A phenylalanine sits on a loop of the target, the DNA transformation protein TfoX1 from Pseudomonadota, where both helices of a 67-residue minibinder meet it. All structures here, and all verdicts on whether a swap helps or harms binding, are computed rather than measured.

Target sequence: MSQFVQSLHEVFERMGRIDARRMFGGHGIYHDGRMFALVVKDTLYLKADADTLAEFEKRGLPAFGYEREGRRTEMSYRQAPEEIFEDREEAMRWGRLAWEAALRAAAPKRVRGAAAKKRKGKAR

Starting binder: QEEAEAEGRGRFTREERREFRREFLRAIRAIRNIFRRARAQGRPLTEEEMDEIFFIFFLFYEFLYSQ

Predicted starting complex, target first:
């Protein structure tokens, strides 16, 4: 496990305990059993969603993505701002933003088809 | 017979195959555990669980193409 990944335990210590799980050439970063960040090539990406995306975009923080067959695919993860690596309070703040997005992503989808109000949503 | 798979070339390829197998089995177990957990709770996968699976597949493909 790289020194960069190992350092994340201390970086996020004010947020709480994290766990790094190796996955081929990268790591998933977990808190309370839920992935809120990922690491590829010693670059940390934090879970983002519609509620938090503006915070990342204000700083020009790029999305994690890859290109396959001329088509780019992006996950809902944004590069972490540099300041978290030297500022424990900022690490906690950004880590909580990512954690909250991961919690929303872990919520059961109760309003399926209700995008169309799906009048029959509860009767099934 | 002494020219067995101990040949230098075979040695490196064999090592890479063993590492791939370990990583692949780890990935399969992780995905299976995700599905098993959801099944035990009587629910579909969450977006977070789908993110984990997708990330595992992404890294799997990156691993294959970097070999």
């Amino acid at each position: 496990m790289s020194q960069f990944v190992q350092s994340l335990h201390e970086v996020f210590e004010r947020m709480g305990r994290i766990d790094a799980r190796r996955m081929f050439g990268g790591h998933g970063i977990y808190h309370d059993g839920r992935m809120f960040a990922l690491v590829v090539k010693d670059t940390l990406y934090l879970k983002a969603d519609a509620d938090t995306l503006a915070e990342f975009e204000k700083r020009g923080l790029p999305a994690f993505g890859y290109e396959r067959e001329g088509r780019r695919t992006e996950m809902s993860y944004r590069q972490a701002p540099e300041e978290i690596f030297e500022d424990r309070e900022e690490a906690m703040r950004w880590g909580r933003l990512a954690w909250e997005a991961a919690l929303r992503a872990a919520a059961p989808k109760r309003v399926r088809g209700a995008a169309a109000k799906k009048r029959k949503g509860k009767a099934r | 017979q002494e020219e067995a798979e101990a040949e230098g070339r075979g040695r490196f390829t064999r090592e890479e195959r063993r590492e791939f197998r370990r990583e692949f089995l780890r990935a399969i177990r992780a995905i299976r555990n995700i599905f098993r957990r959801a099944r035990a709770q009587g629910r579909p996968l969450t977006e977070e669980e789908m993110d984990e699976i997708f990330f595992i597949f992404f890294l799997f493909y990156e691993f294959l193409y970097s070999q």

That loop residue is the target's Phe24. The binder has a Phe24 too, and swaps always refer to the binder.

## Variant 1

Binder Thr46 touches target Ala106, Asp51 forms a salt bridge with target Lys47, and Phe58 rests on target Val40, Phe64 and Tyr66. Would T46I/D51F/F58Y disrupt binding?

Prediction: Yes, binding is expected to suffer.

No reliable bound position emerges. Losing the salt bridge is a plausible cause, though the three swaps cannot be separated.

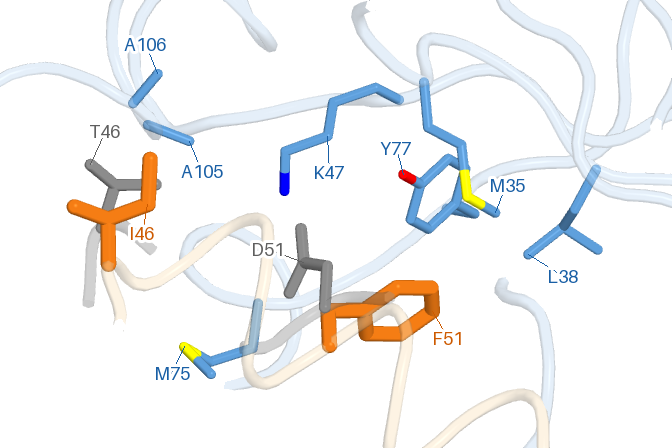
D51F and T46I near target Lys47, Tyr77 and Ala106, with old side chains gray, new ones orange and target residues blue. Each close-up shows one of several predicted models, with close polar atoms joined by dashes; some don't hold up in repeat predictions, and the text doesn't count them.

## Variant 2

Binder Phe55 nestles among target Met23, His27, Leu38, Val40, Phe64 and Met75. Binder Leu59 meets target Met23, Phe24 and Gly26, and Tyr61 meets target Arg68. Should F55H/L59I/Y61E be considered a downgrade?

Prediction: Yes, a large downgrade.

The binder's placement becomes uncertain. Histidine, smaller and more polar than phenylalanine, may suit this mostly oily pocket poorly.

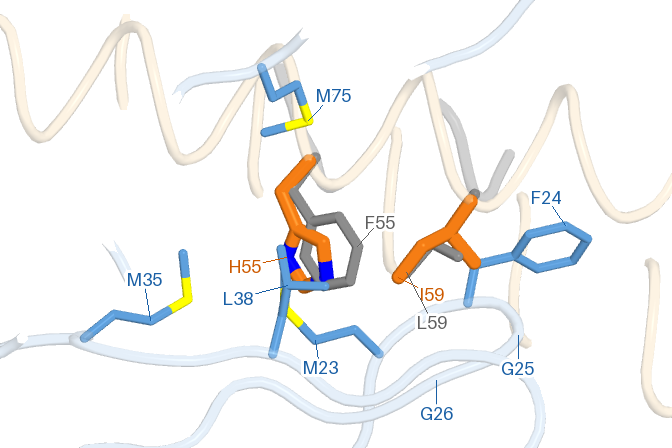
F55H and L59I beside target Met23, Phe24, Leu38 and Met75.

## Variant 3

Binder Thr46 lies against target Ala106 and Leu59 against the target's Phe24 loop, while binder Phe63 has no lasting contact. Which label fits T46G/L59Y/F63N: beneficial, detrimental or neutral?

Prediction: Strongly detrimental.

The complex is too uncertain to show new contacts. Tyrosine may be too bulky beside the loop, and glycine may loosen the lead-in to the binder's second helix.

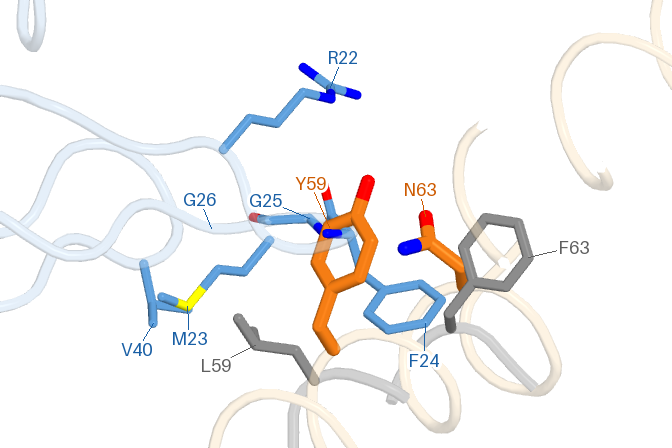
L59Y and F63N, laid onto the earlier design's pose, near target Met23, Phe24 and Gly26.

## Variant 4

Binder Asp51 pairs with target Lys47, Glu52 hydrogen-bonds to target Tyr30, and Phe58 leans on target Phe64 and Tyr66. Would D51F/E52W/F58S tighten or loosen the grip?

Prediction: Loosen it considerably.

No convincing fit is found. Large rings replace two acids with polar partners while serine gives up a hydrophobic surface, so all three could contribute.

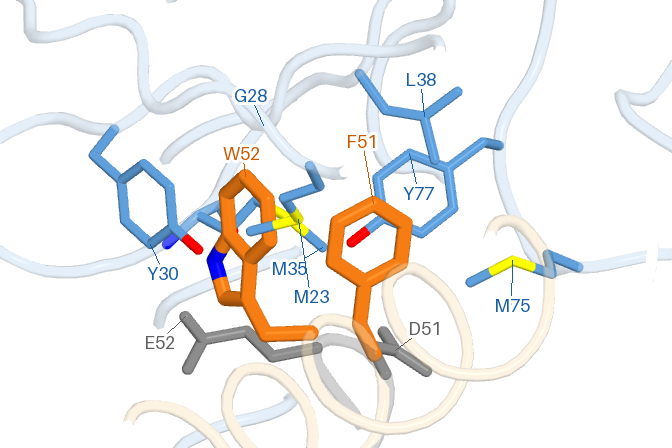
D51F and E52W, overlaid on the earlier design's pose, with target Tyr30, Met35 and Tyr77.

## Variant 5

The binder's Phe24 only grazes the target's Phe24, while binder Phe55 fills the oily pocket and Tyr61 touches target Arg68. Is F24M/F55Y/Y61T a stronger binder than the best design so far?

Prediction: No, it is computed to be weaker.

Its position on the target is unresolved. Tyrosine's added hydroxyl may be costly to bury, echoing the polar histidine tried here, but neither was tested alone.

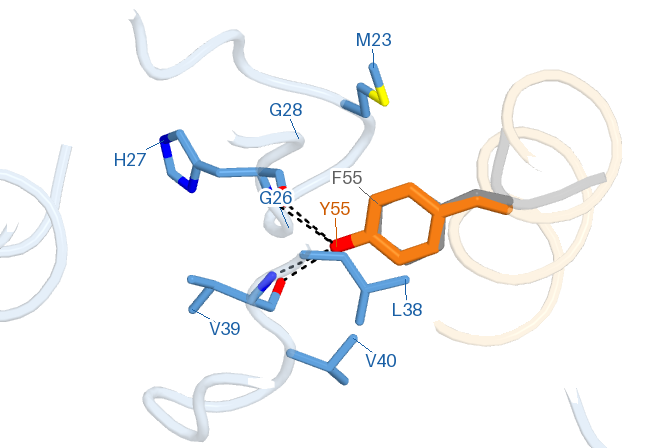
F55Y among target Met23, His27, Leu38 and Val40.

## Variant 6

Binder Ala27 and Leu59 both touch target Phe24, and binder Glu47 forms a salt bridge with target Lys47. Would A27W/E47L/L59G disrupt binding?

Prediction: Yes, modelled binding is severely disrupted.

No dependable arrangement appears. Glycine strips away packing and tends to destabilize helices, tryptophan may crowd the loop, and leucine cannot pair with a charge.

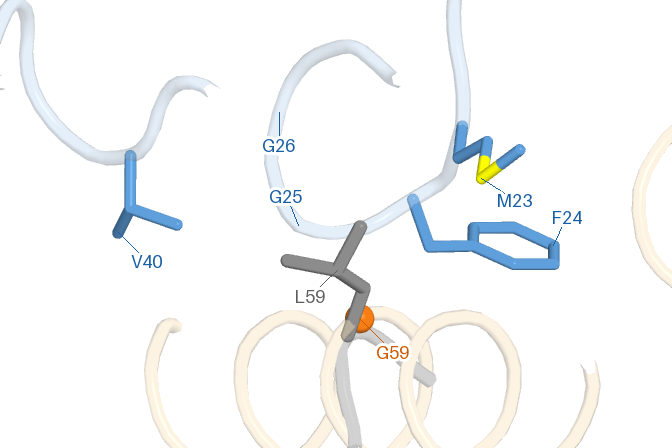
L59G next to target Met23, Phe24 and Gly26.

## Variant 7

Binder Glu23 pairs with target Arg22 and hydrogen-bonds to the backbone of target Phe24. Binder Phe60 also touches that phenylalanine, while binder Phe63 has no steady partner. Would E23W/F60S/F63L count as a downgrade?

Prediction: Yes, a steep one.

Without a trustworthy complex, the cause is unclear. Tryptophan may be hard to accommodate so near the target's backbone.

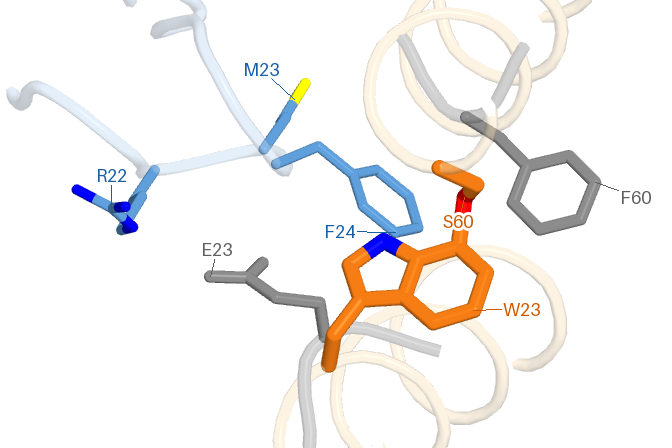
E23W and F60S, superimposed on the earlier design's pose, by target Arg22, Met23 and Phe24.

## Variant 8

Binder Glu47 pairs with target Lys47, Phe54 covers target Tyr66, Thr73 and Met75, and Ile56 touches target Met23. Is E47I/F54M/I56Y beneficial, detrimental or neutral?

Prediction: Detrimental.

The binder cannot be placed with confidence. The lost charge pair could be responsible, as could either reshaped hydrophobic contact.

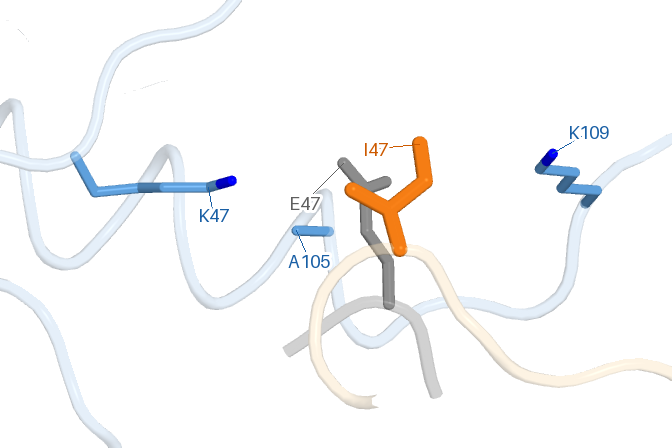
E47I near target Lys47, Ala105 and Lys109.

## Variant 9

Binder Glu23 and Glu47 form salt bridges with target Arg22 and Lys47, respectively, and binder Phe58 meets target Val40, Phe64 and Tyr66. Would E23M/E47S/F58Y tighten or loosen the grip?

Prediction: Loosen it.

The new contacts are uncertain, but giving up two salt bridges together may be costly. The starting binder remains the best design so far.

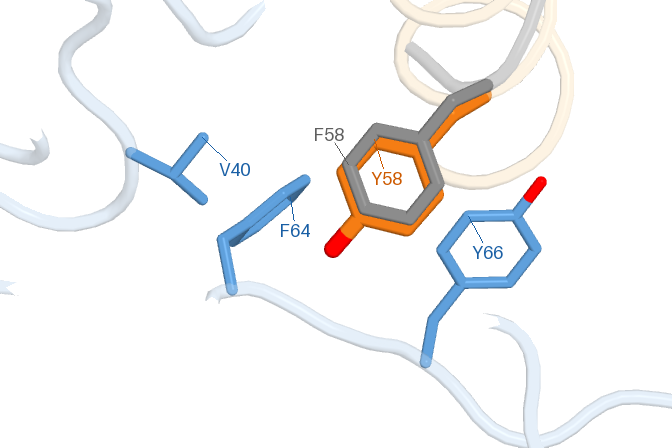
F58Y beside target Val40, Phe64 and Tyr66.

## Variant 10

Binder Glu23 engages target Arg22 and Phe24, Phe60 rests on target Phe24, and binder Tyr65 has no consistent contact. Is E23S/F60G/Y65F a stronger binder than the best design so far?

Prediction: Yes, it is modelled as stronger, and all three swaps carry forward.

Binder Ser23 still touches target Phe24 but loses the salt bridge and hydrogen bond. Binder Gly60 only brushes that ring, and Phe65 finds no steady partner. These contacts do not explain the gain, though smaller side chains might relieve crowding.

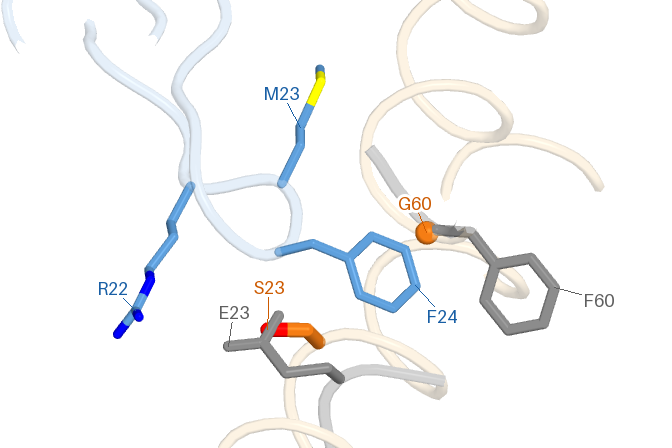
E23S and F60G by target Arg22, Met23 and Phe24.

## Variant 11

Binder Glu19 pairs with target Arg22, Ala27 touches target Phe24, and Glu52 hydrogen-bonds to target Tyr30 while resting on target Met35. Would E19D/A27L/E52N disrupt binding?

Prediction: Yes, expected binding falls sharply.

No clear bound arrangement remains. Aspartate and asparagine are shorter than glutamate and may not reach its partners, while leucine may crowd the loop.

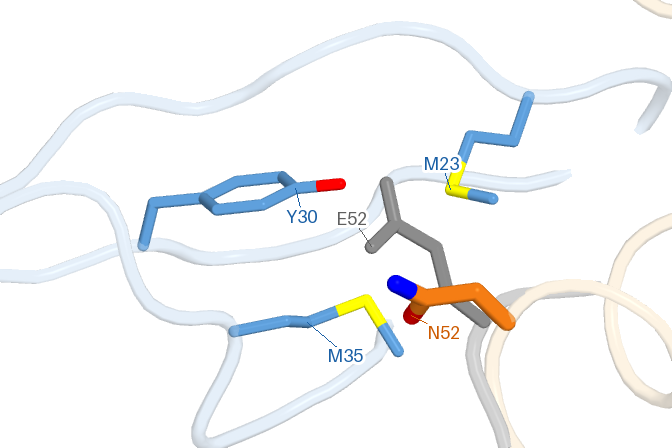
E52N with target Met23, Tyr30 and Met35.

## Variant 12

Binder Asp51 forms its salt bridge with target Lys47 while lying against target Met75 and Tyr77. Should D51M be considered a downgrade from the best design so far?

Prediction: Yes, a major downgrade.

This swap alone leaves the binder without a reliable placement. Methionine offers packing but no charge, which suggests that the short acid's pairing with lysine matters. Both variants containing D51F fit that reading.

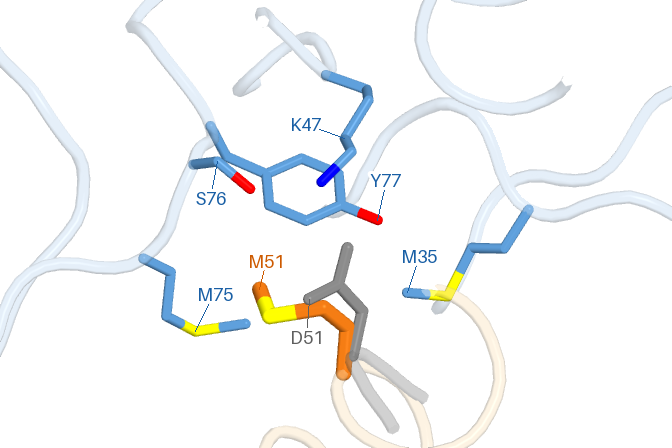
D51M near target Lys47, Met75 and Tyr77.

## Variant 13

Binder Leu59 sits against target Met23, Phe24 and Gly26. Which label suits L59M: beneficial, detrimental or neutral?

Prediction: Highly beneficial, and the swap is kept.

Binder Met59 retains those contacts and also reaches target Gly25 and Val40. Its flexible, unbranched chain probably follows the loop more closely. Branched isoleucine, bulky tyrosine and tiny glycine, each tried in a losing combination, would not offer the same fit.

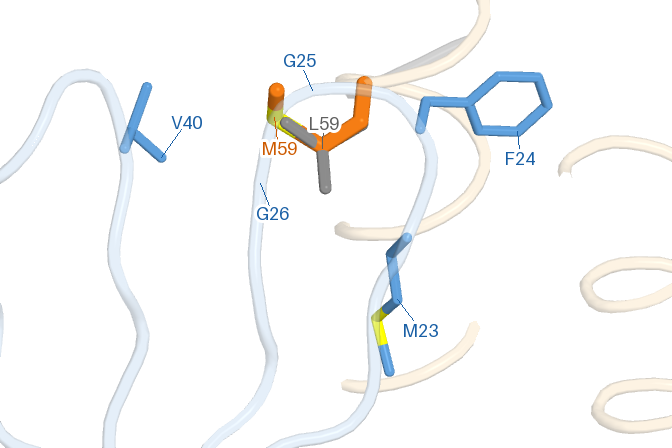
L59M among target Met23, Phe24, Gly25, Gly26 and Val40.

## Variant 14

Binder Arg26 lies near the similarly charged target Arg22. Binder Ala27 touches target Phe24, which binder Gly60 just skims. Would R26A/A27G/G60A tighten or loosen the grip?

Prediction: Loosen it greatly.

Binder Ala60 now meets target Phe24, but binder Ala26 and Gly27 hold no steady contact. Farther away, binder Asp51 loses a hydrogen bond to target Tyr77, and Glu52 parts from target Met35. Glycine may unsettle the first helix and shift the binder, outweighing any relief from charge repulsion.

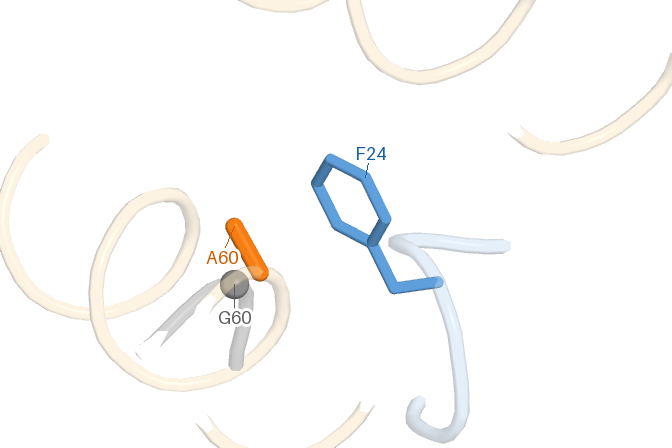
G60A beside target Phe24.

## Variant 15

Binder Phe58 rests on target Phe64 and Tyr66, while Gly60 hardly reaches target Phe24 and Tyr61 grazes target Arg68. Is F58I/G60M/Y61L a stronger binder than the best design so far?

Prediction: Yes, it is expected to be stronger, and all three swaps are kept.

Binder Ile58 keeps both aromatic partners and adds target Met75. Binder Met60 settles against target Phe24, Leu61 against target Tyr66, and the unchanged Phe65 against target Arg68. Broader hydrophobic packing probably helps, though no single swap can take the credit.

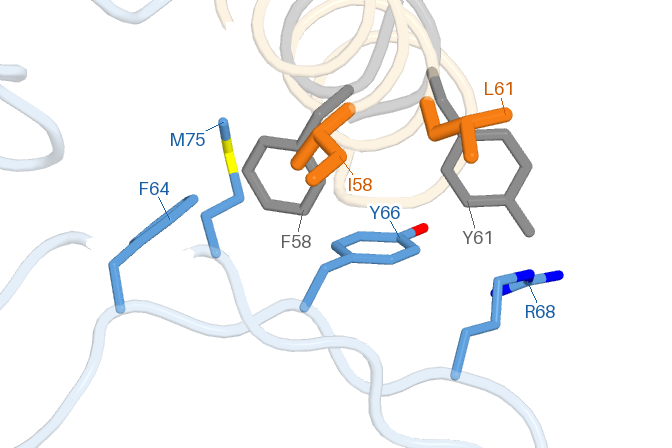
F58I and Y61L with target Phe64, Tyr66, Arg68 and Met75.

## Variant 16

The binder's Phe24 brushes the target's Phe24, which binder Phe63 now contacts, and binder Phe65 lies on target Arg68. Would F24R/F63L/F65W disrupt binding?

Prediction: Yes, computed binding weakens.

The new side chains keep the same partners, and binder Glu19 and Ile56 even gain packing against target Arg22 and Phe24, respectively. The contacts leave this decline unexplained.

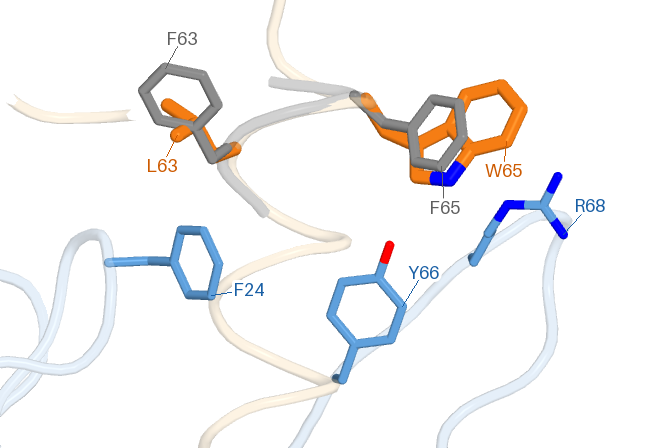
F65W and F63L near target Phe24, Tyr66 and Arg68.

## What the target wants

The best design overall is Variant 15, which carries E23S/F58I/L59M/F60M/Y61L/Y65F relative to the start. It is predicted to bind far better than the starting binder, with a confidently modelled interface.

Final binder: QEEAEAEGRGRFTREERREFRRSFLRAIRAIRNIFRRARAQGRPLTEEEMDEIFFIFIMMLEFLFSQ

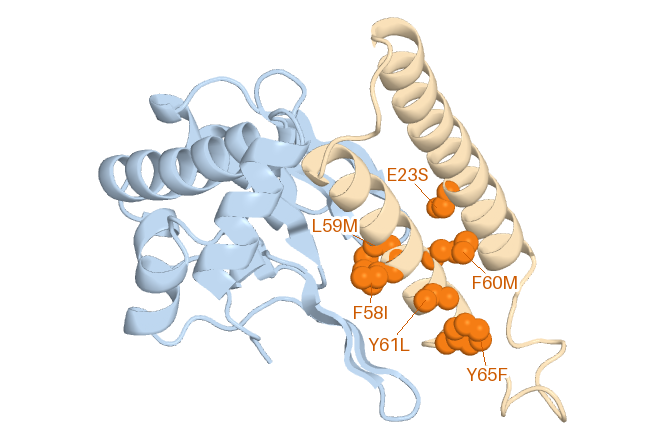
The final complex, with the target pale blue, the binder pale orange and side chains that differ from the start as orange spheres.

The predictions favor a second helix that begins acidic and continues hydrophobic. The firmest evidence, from single swaps, supports binder Asp51 opposite target Lys47 and a flexible Met59 along the target's Phe24 loop.

Combined swaps suggest keeping binder Glu47 for target Lys47, Glu52 for target Tyr30, and Phe55 for the oily pocket. They also favor aliphatic side chains at binder positions 58 and 61, near target Tyr66. Around target Phe24, the favored arrangement has small Ser23 and Ala27 from the binder's first helix, with Met60 and Phe63 from its second.

Above all, the predictions discourage trading binder Asp51 for a hydrophobic residue. More tentatively, they argue against removing the acids at binder positions 47 and 52, putting polar rings at 55, and placing glycine or large aromatics at 27 or 59.